# Minibinder designs against Listeria grayi UPF0310 protein HMPREF0556_10801

Target sequence: MMTKYWVGVASKNHVELGVDGGFSQLCHGKHAPLVRMKPGDFIFYYAPKVSLEGKESYQRIIALGKIVSEKPYQVSMGEDFHPYRKDVSFYHPEREVPLSELNQLAEWIEVRPRLRYGHFEISKSLFQAIGMLMFPSKKEK

Starting binder: QLIIEPNDDGEIEIFPSPDALEIFYARETSDGNWLLASNHDGGKLKFKTYEEALEFVRDYFKN

Computed backbone of the complex, before any changes:
Amino acid sequence: MMTKYWVGVASKNHVELGVDGGFSQLCHGKHAPLVRMKPGDFIFYYAPKVSLEGKESYQRIIALGKIVSEKPYQVSMGEDFHPYRKDVSFYHPEREVPLSELNQLAEWIEVRPRLRYGHFEISKSLFQAIGMLMFPSKKEK
Amino acid sequence: QLIIEPNDDGEIEIFPSPDALEIFYARETSDGNWLLASNHDGGKLKFKTYEEALEFVRDYFKN
Repeated sequence: MMTKYWVGVASKNHVELGVDGGFSQLCHGKHAPLVRMKPGDFIFYYAPKVSLEGKESYQRIIALGKIVSEKPYQVSMGEDFHPYRKDVSFYHPEREVPLSELNQLAEWIEVRPRLRYGHFEISKSLFQAIGMLMFPSKKEK
Repeated sequence: QLIIEPNDDGEIEIFPSPDALEIFYARETSDGNWLLASNHDGGKLKFKTYEEALEFVRDYFKN
């Protein structure tokens, strides 16, 4: 079984809720993107903005996690909103990776239009490149 | 001018152009209110009417 590497999109505030709660929620609470991720897969979170209702730009990758559960579960976030989630073990990043640095990666430029999908797979080489930017003290072992 | 399209999940997709990276999703709740979500967030906003939700999106994309 080959490990897959993912990028998910959510506002900074929502990603922080997921980091604090140990969960991934994707594509405004949909089931299908979670089913595609398997235990042992990795996900980076790209935050285009700070909050859902605001226009404040953020434009950086701010979190990295490993998928730890197989089956998505559903939660209630109030009346008529019951998003799906999956359990994720999040790392503590050394730094966030701004879009200006991501844009220096040719493979990032190729996948950047997929941000519209809110969740997409990336190559292992792109994953490793972003990882070296997020964890600069760990590169070159 | 916004593009407004239904999807297969019973939601209304609202976005400013065919290549827009940010899409809003609107749906009516059982109590007659409207929930608005985005492909770039995991939360939602609540409005009393579709027109209020649409005006929020219109203002959001206004330059």

All structures and outcomes here are computed predictions, and none is confirmed by experiment.

## The binder loop around position 40

Looking at His40→Lys, the predicted binding verdict is unfavorable relative to the starting binder, our reference. A ring in this loop gives way to a flexible, positive side chain. Neither sequence has a reliable placement on the target, so no contact explains the decline.

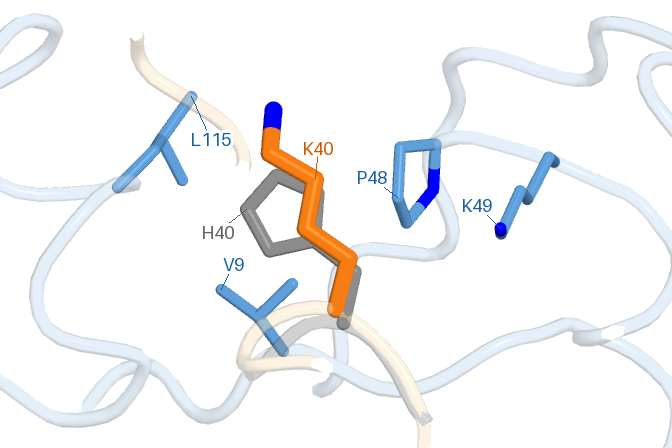
His40→Lys near target Val9, Pro48, Lys49 and Leu115, with the old side chain gray, the new one orange and target residues blue. The close-ups each come from a single predicted structure, whose polar contacts are dashed; a bond that most other predictions lack is treated as absent in the text.

Provided His40→Leu + Gly42→Leu + Tyr60→Glu are present, the binder's hold is predicted to loosen. The loop becomes more hydrophobic and the helix gains an acid, but the docking stays uncertain.

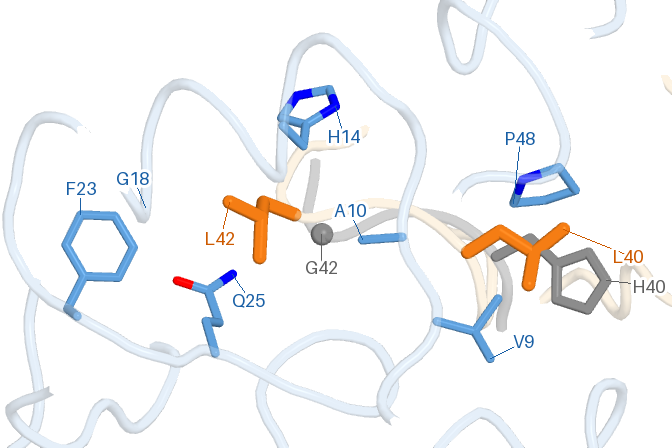
His40→Leu and Gly42→Leu near target Val9, His14, Gln25 and Pro48.

Should Pro18→Tyr + Asp41→Gln + Gly42→Ile be made, modelled recognition deteriorates. Replacing proline and glycine changes the shapes two loops can adopt, though without a dependable pose the cause remains open.

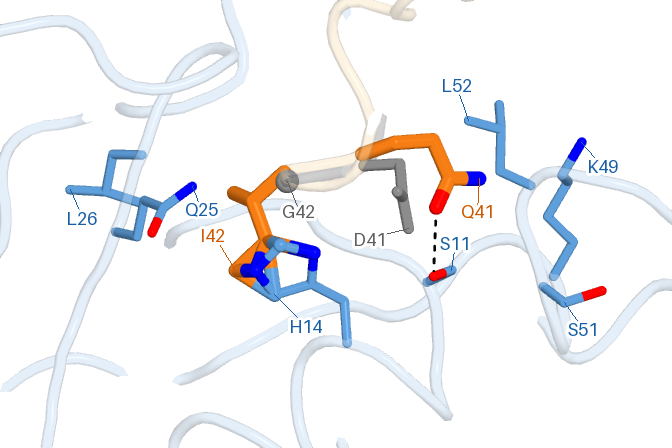
Asp41→Gln and Gly42→Ile near target Ser11, His14, Gln25 and Leu52.

Once Glu11→Asp + His40→Leu + Leu45→Met are in the sequence, predicted affinity is lower. The two strand mutations are conservative, while the loop again loses its histidine. There are still no trustworthy contacts to interpret.

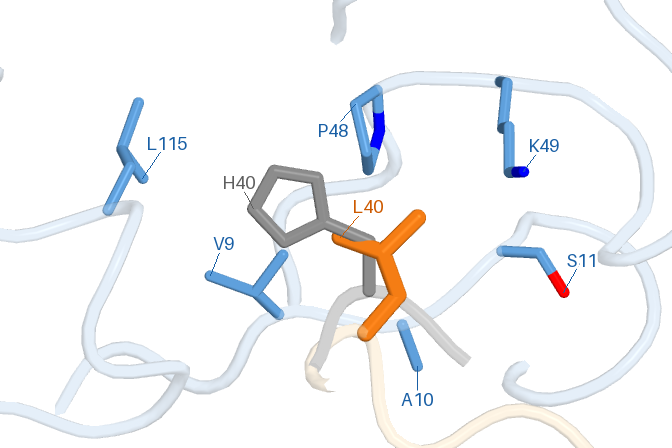
His40→Leu near target Val9, Ser11, Pro48 and Leu115.

## The binder's central strands

Looking at Ala37→Phe, the computed verdict is strongly favorable. The binder now docks in a well-defined way, with Phe37, on its fourth strand, resting against target His28 and Phe81. The ring probably fills space between these aromatic side chains that a methyl group cannot reach. This design becomes the reference.

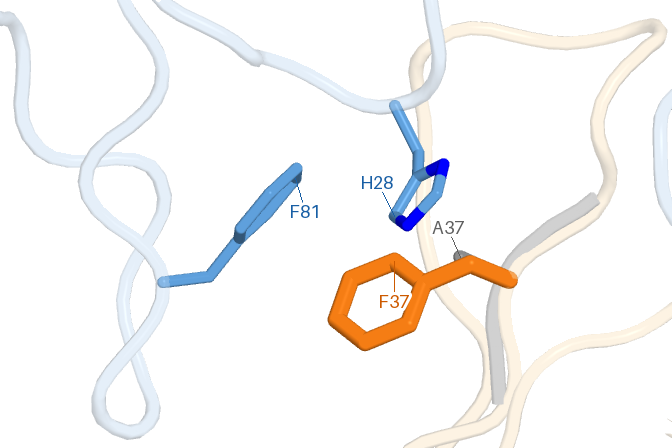
Ala37→Phe with target His28 and Phe81.

Provided Tyr25→Phe + Asp31→Lys + Tyr50→Phe are present, the predicted hold stays about the same. Position 25 lies against target His28 with or without its hydroxyl, and helix position 50 has no lasting contact either way. Unlike the aspartate, Lys31 reaches target Glu79, and binder Thr29 gains a hydrogen bond there. However, binder Leu35, Lys44 and Lys46 stop packing against that glutamate, so the changes may cancel. The reference stands.

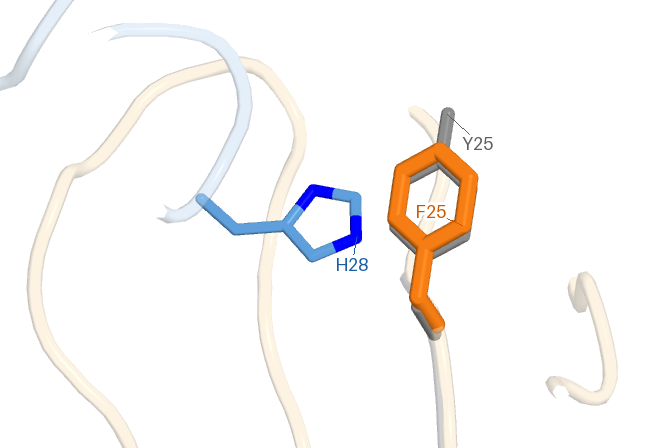
Tyr25→Phe with target His28.

Should Tyr25→Phe + Thr29→Ser + Asp31→Lys be made, recognition is predicted to improve. Phe25 keeps its contact with target His28, and Lys31 again meets target Glu79. Where Thr29 only leaned on target Asp80, Ser29 touches both acids and hydrogen-bonds to Glu79, as does binder Asn33. Small hydrogen-bond donors and a positive charge plausibly suit this acidic loop. Serine is not tested alone, since this design also differs from the previous one in keeping Tyr50. All three mutations enter the reference.

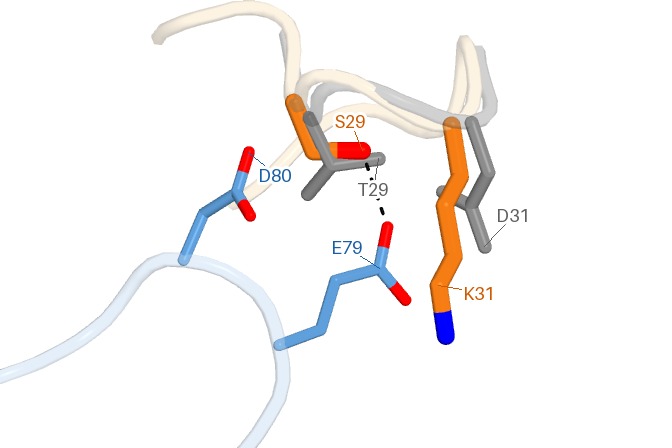
Thr29→Ser and Asp31→Lys with target Glu79 and Asp80.

## Binder loops and their neighboring strands

Once Ser17→Tyr + Leu21→Gln + His40→Thr are in the sequence, predicted affinity is much lower. Position 17 loses its faint contact with target Arg116, and polar Gln21 only grazes target Pro113 and Leu115, where leucine packed. Thr40 gains a hydrogen bond to target Lys49 but gives up the histidine's contact with target Val9 and its bond to the target Leu115 backbone. Lost nonpolar packing may account for part of the drop.

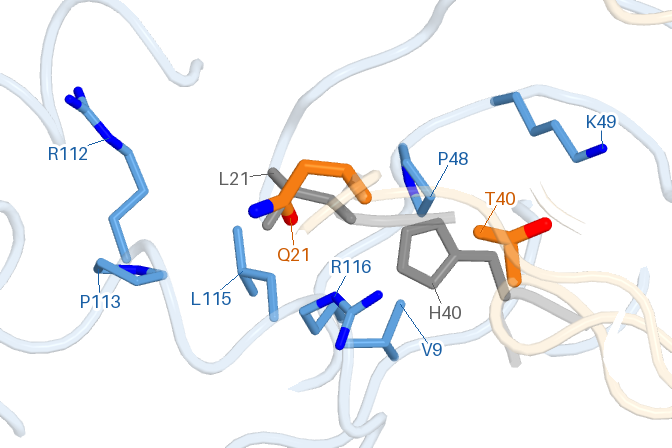
His40→Thr and Leu21→Gln with target Val9, Lys49, Pro113 and Leu115.

Looking at Lys31→Glu + Leu35→Lys + Asp59→Ser, the modelled verdict is strongly unfavorable. Glu31 leaves target Glu79 and scarcely reaches Asp80, consistent with repulsion between acids. Lys35 trades leucine's packing on target Asp80 for a bond to the Glu79 backbone, while binder Arg27 and Ser29 lose their hydrogen bonds to that loop. In the helix, Ser59 loses the link to target Lys55.

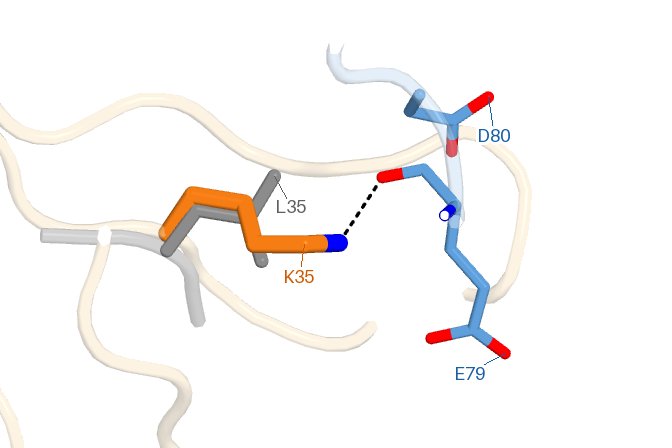
Leu35→Lys with target Glu79 and Asp80.

Provided Glu11→Leu + Asp41→Thr + Lys46→His are present, the hold is expected to loosen sharply, and the docking becomes uncertain. In the reference, Glu11 hydrogen-bonds to target His28 and forms a salt bridge with target Lys30. Asp41 bonds to target Ser11, and Lys46 pairs with target Glu79. Removing both charge pairs could be responsible, but the three effects cannot be separated.

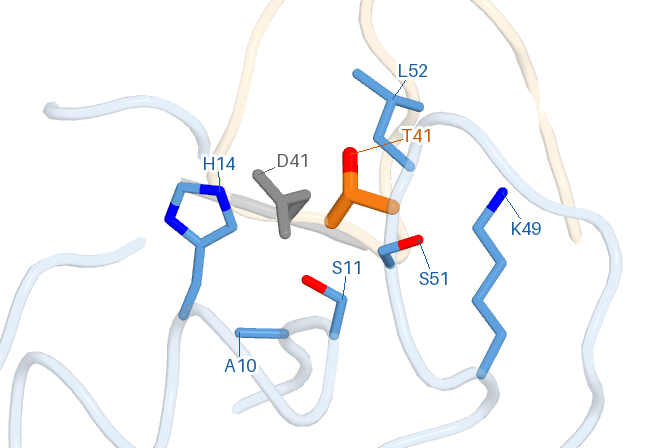
Asp41→Thr near target Ala10, Ser11, His14 and Leu52.

Should Glu11→Leu + Glu22→Lys + Asn39→Tyr be made, predicted recognition deteriorates severely, again without a reliable pose. Besides removing Glu11, this design puts a positive charge where Glu22 paired with target Lys49. A bulky ring also replaces the asparagine that bonded to the target Arg116 backbone. Any of these could unsettle the fit.

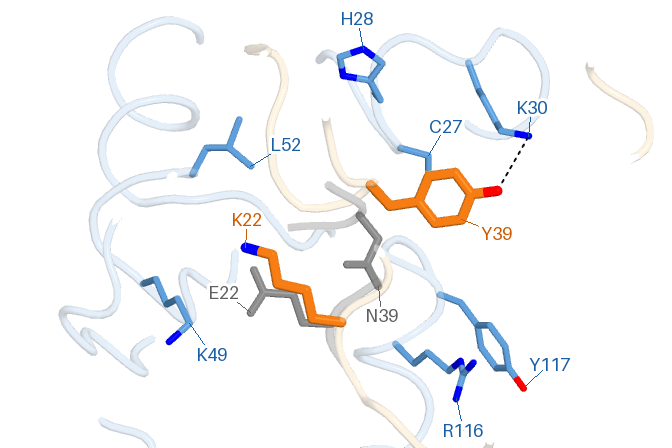
Asn39→Tyr and Glu22→Lys near target His28, Lys49, Arg116 and Tyr117.

Once Pro18→Leu + Gly42→Ser + Phe56→Met are in the sequence, computed affinity is far lower. Position 18 keeps its backbone bond to target Arg116, and position 56 stays against target Glu53. Ser42 even adds contacts with target His14 and Gln25. The contacts do not explain the loss, which might instead reflect strain in the binder's loops.

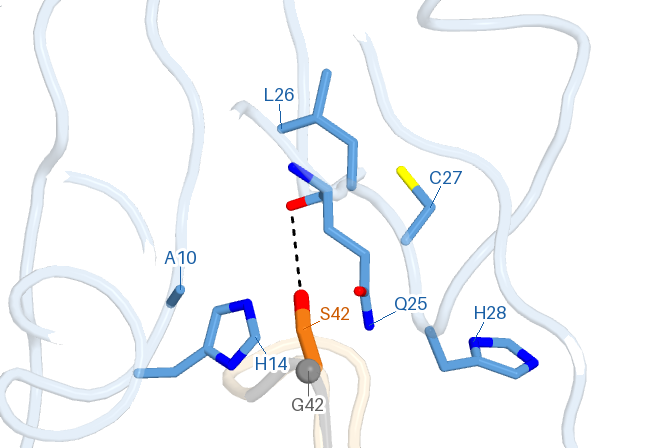
Gly42→Ser with target His14, Gln25 and Leu26.

Looking at Leu21→Met + Ser30→Gln + Leu45→Arg, the predicted verdict is heavily unfavorable. Met21 keeps target Leu115 but shifts from Pro113 toward Arg116. Gln30 loses the serine's side-chain bond to target Asp80. Arg45 stays against target Glu53 but leaves Leu52, a nonpolar partner probably better matched by leucine. The neighboring loop also rearranges its backbone bonds.

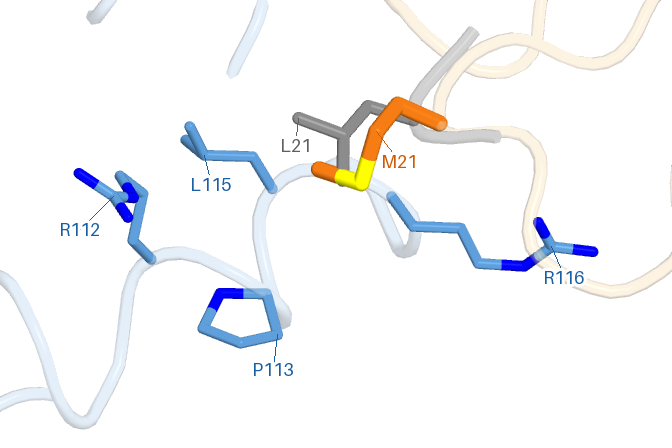
Leu21→Met with target Pro113, Leu115 and Arg116.

## The binder surface facing target Arg116

Provided Asn39→Ser is present, the modelled hold loosens. Asparagine hydrogen-bonds to the backbone of target Arg116, whereas serine only brushes target Val9, Arg116 and Gly118. In this setting, the shorter side chain seems to fall short of its partner.

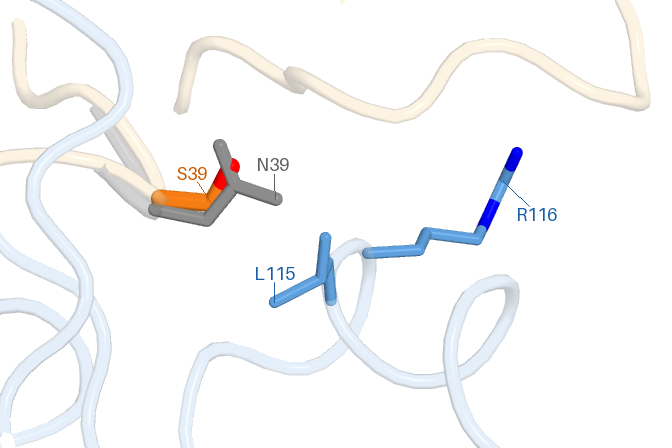
Asn39→Ser with target Leu115 and Arg116.

Should Phe15→Asp + Asn39→Ser + Tyr50→Phe be made, predicted recognition improves greatly. Phe15, on the second strand, hardly reached target Arg116, but Asp15 forms a salt bridge with it. The backbones of binder Ser17 and Leu21 also bond to this arginine, and Ser39 now makes the bond it missed on its own. Phe50 remains out of steady contact, and binder Glu22 loses its salt bridge to target Lys49.

Asp15 is the likeliest driver, perhaps drawing the arginine close enough for serine to reach its backbone, though it is never tested alone. All three mutations join the reference.

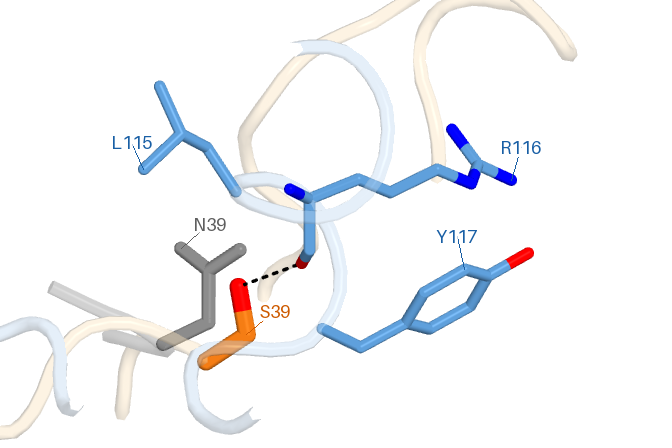
Asn39→Ser with target Leu115, Arg116 and Tyr117.

Once Glu11→Lys + Ile23→Val + Leu45→Phe are in the sequence, expected affinity is much lower and the pose is no longer dependable. Lys11 reverses the charge that paired with target Lys30. Valine shortens the side chain that lay against target Arg116 and Tyr117, and phenylalanine enlarges the one against target Leu52 and Glu53. Charge repulsion is a plausible contributor, but is not isolated.

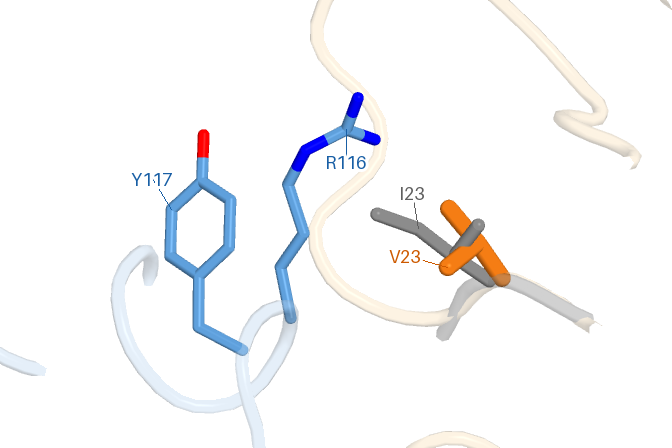
Ile23→Val, overlaid on the reference pose, with target Arg116 and Tyr117.

## The interface as a whole

The best design carries Phe15→Asp + Tyr25→Phe + Thr29→Ser + Asp31→Lys + Ala37→Phe + Asn39→Ser + Tyr50→Phe. Its modelled interface is well defined, and it is predicted to bind far better than the start.

Final binder: QLIIEPNDDGEIEIDPSPDALEIFFARESSKGNWLLFSSHDGGKLKFKTFEEALEFVRDYFKN

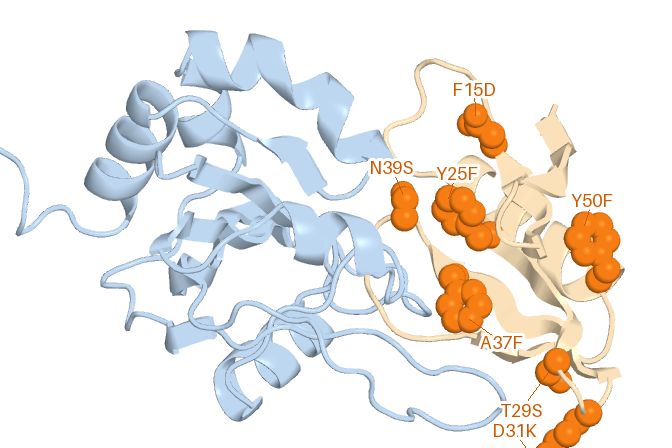
The final complex, with the target pale blue, the binder pale orange and side chains that differ from the start as orange spheres.

The predictions favor an aromatic ring at binder position 37 against target His28 and Phe81, the one gain traced to a single mutation. They also favor matched charges: Asp15 for target Arg116, Asp9 and Glu11 for target Lys30, and Lys46 for target Glu79. That glutamate and its neighbor Asp80 suit small hydrogen-bond donors at binder positions 29 and 30, with lysine at 31.

Nonpolar packing comes from binder Leu21 on target Pro113, Ile23 on target Arg116 and Tyr117, and Leu45 on target Leu52. The binder's His40, Asp41 and Gly42 loop bonds to target backbone and side chains, and appears best left intact.

The predictions discourage removing the acid at binder position 11, putting polar side chains at 21 or 45, and enlarging Gly42, although these changes are only tested in combinations. They also discourage shortening Asn39 on its own: serine there is favorable only in the design that also brings Asp15.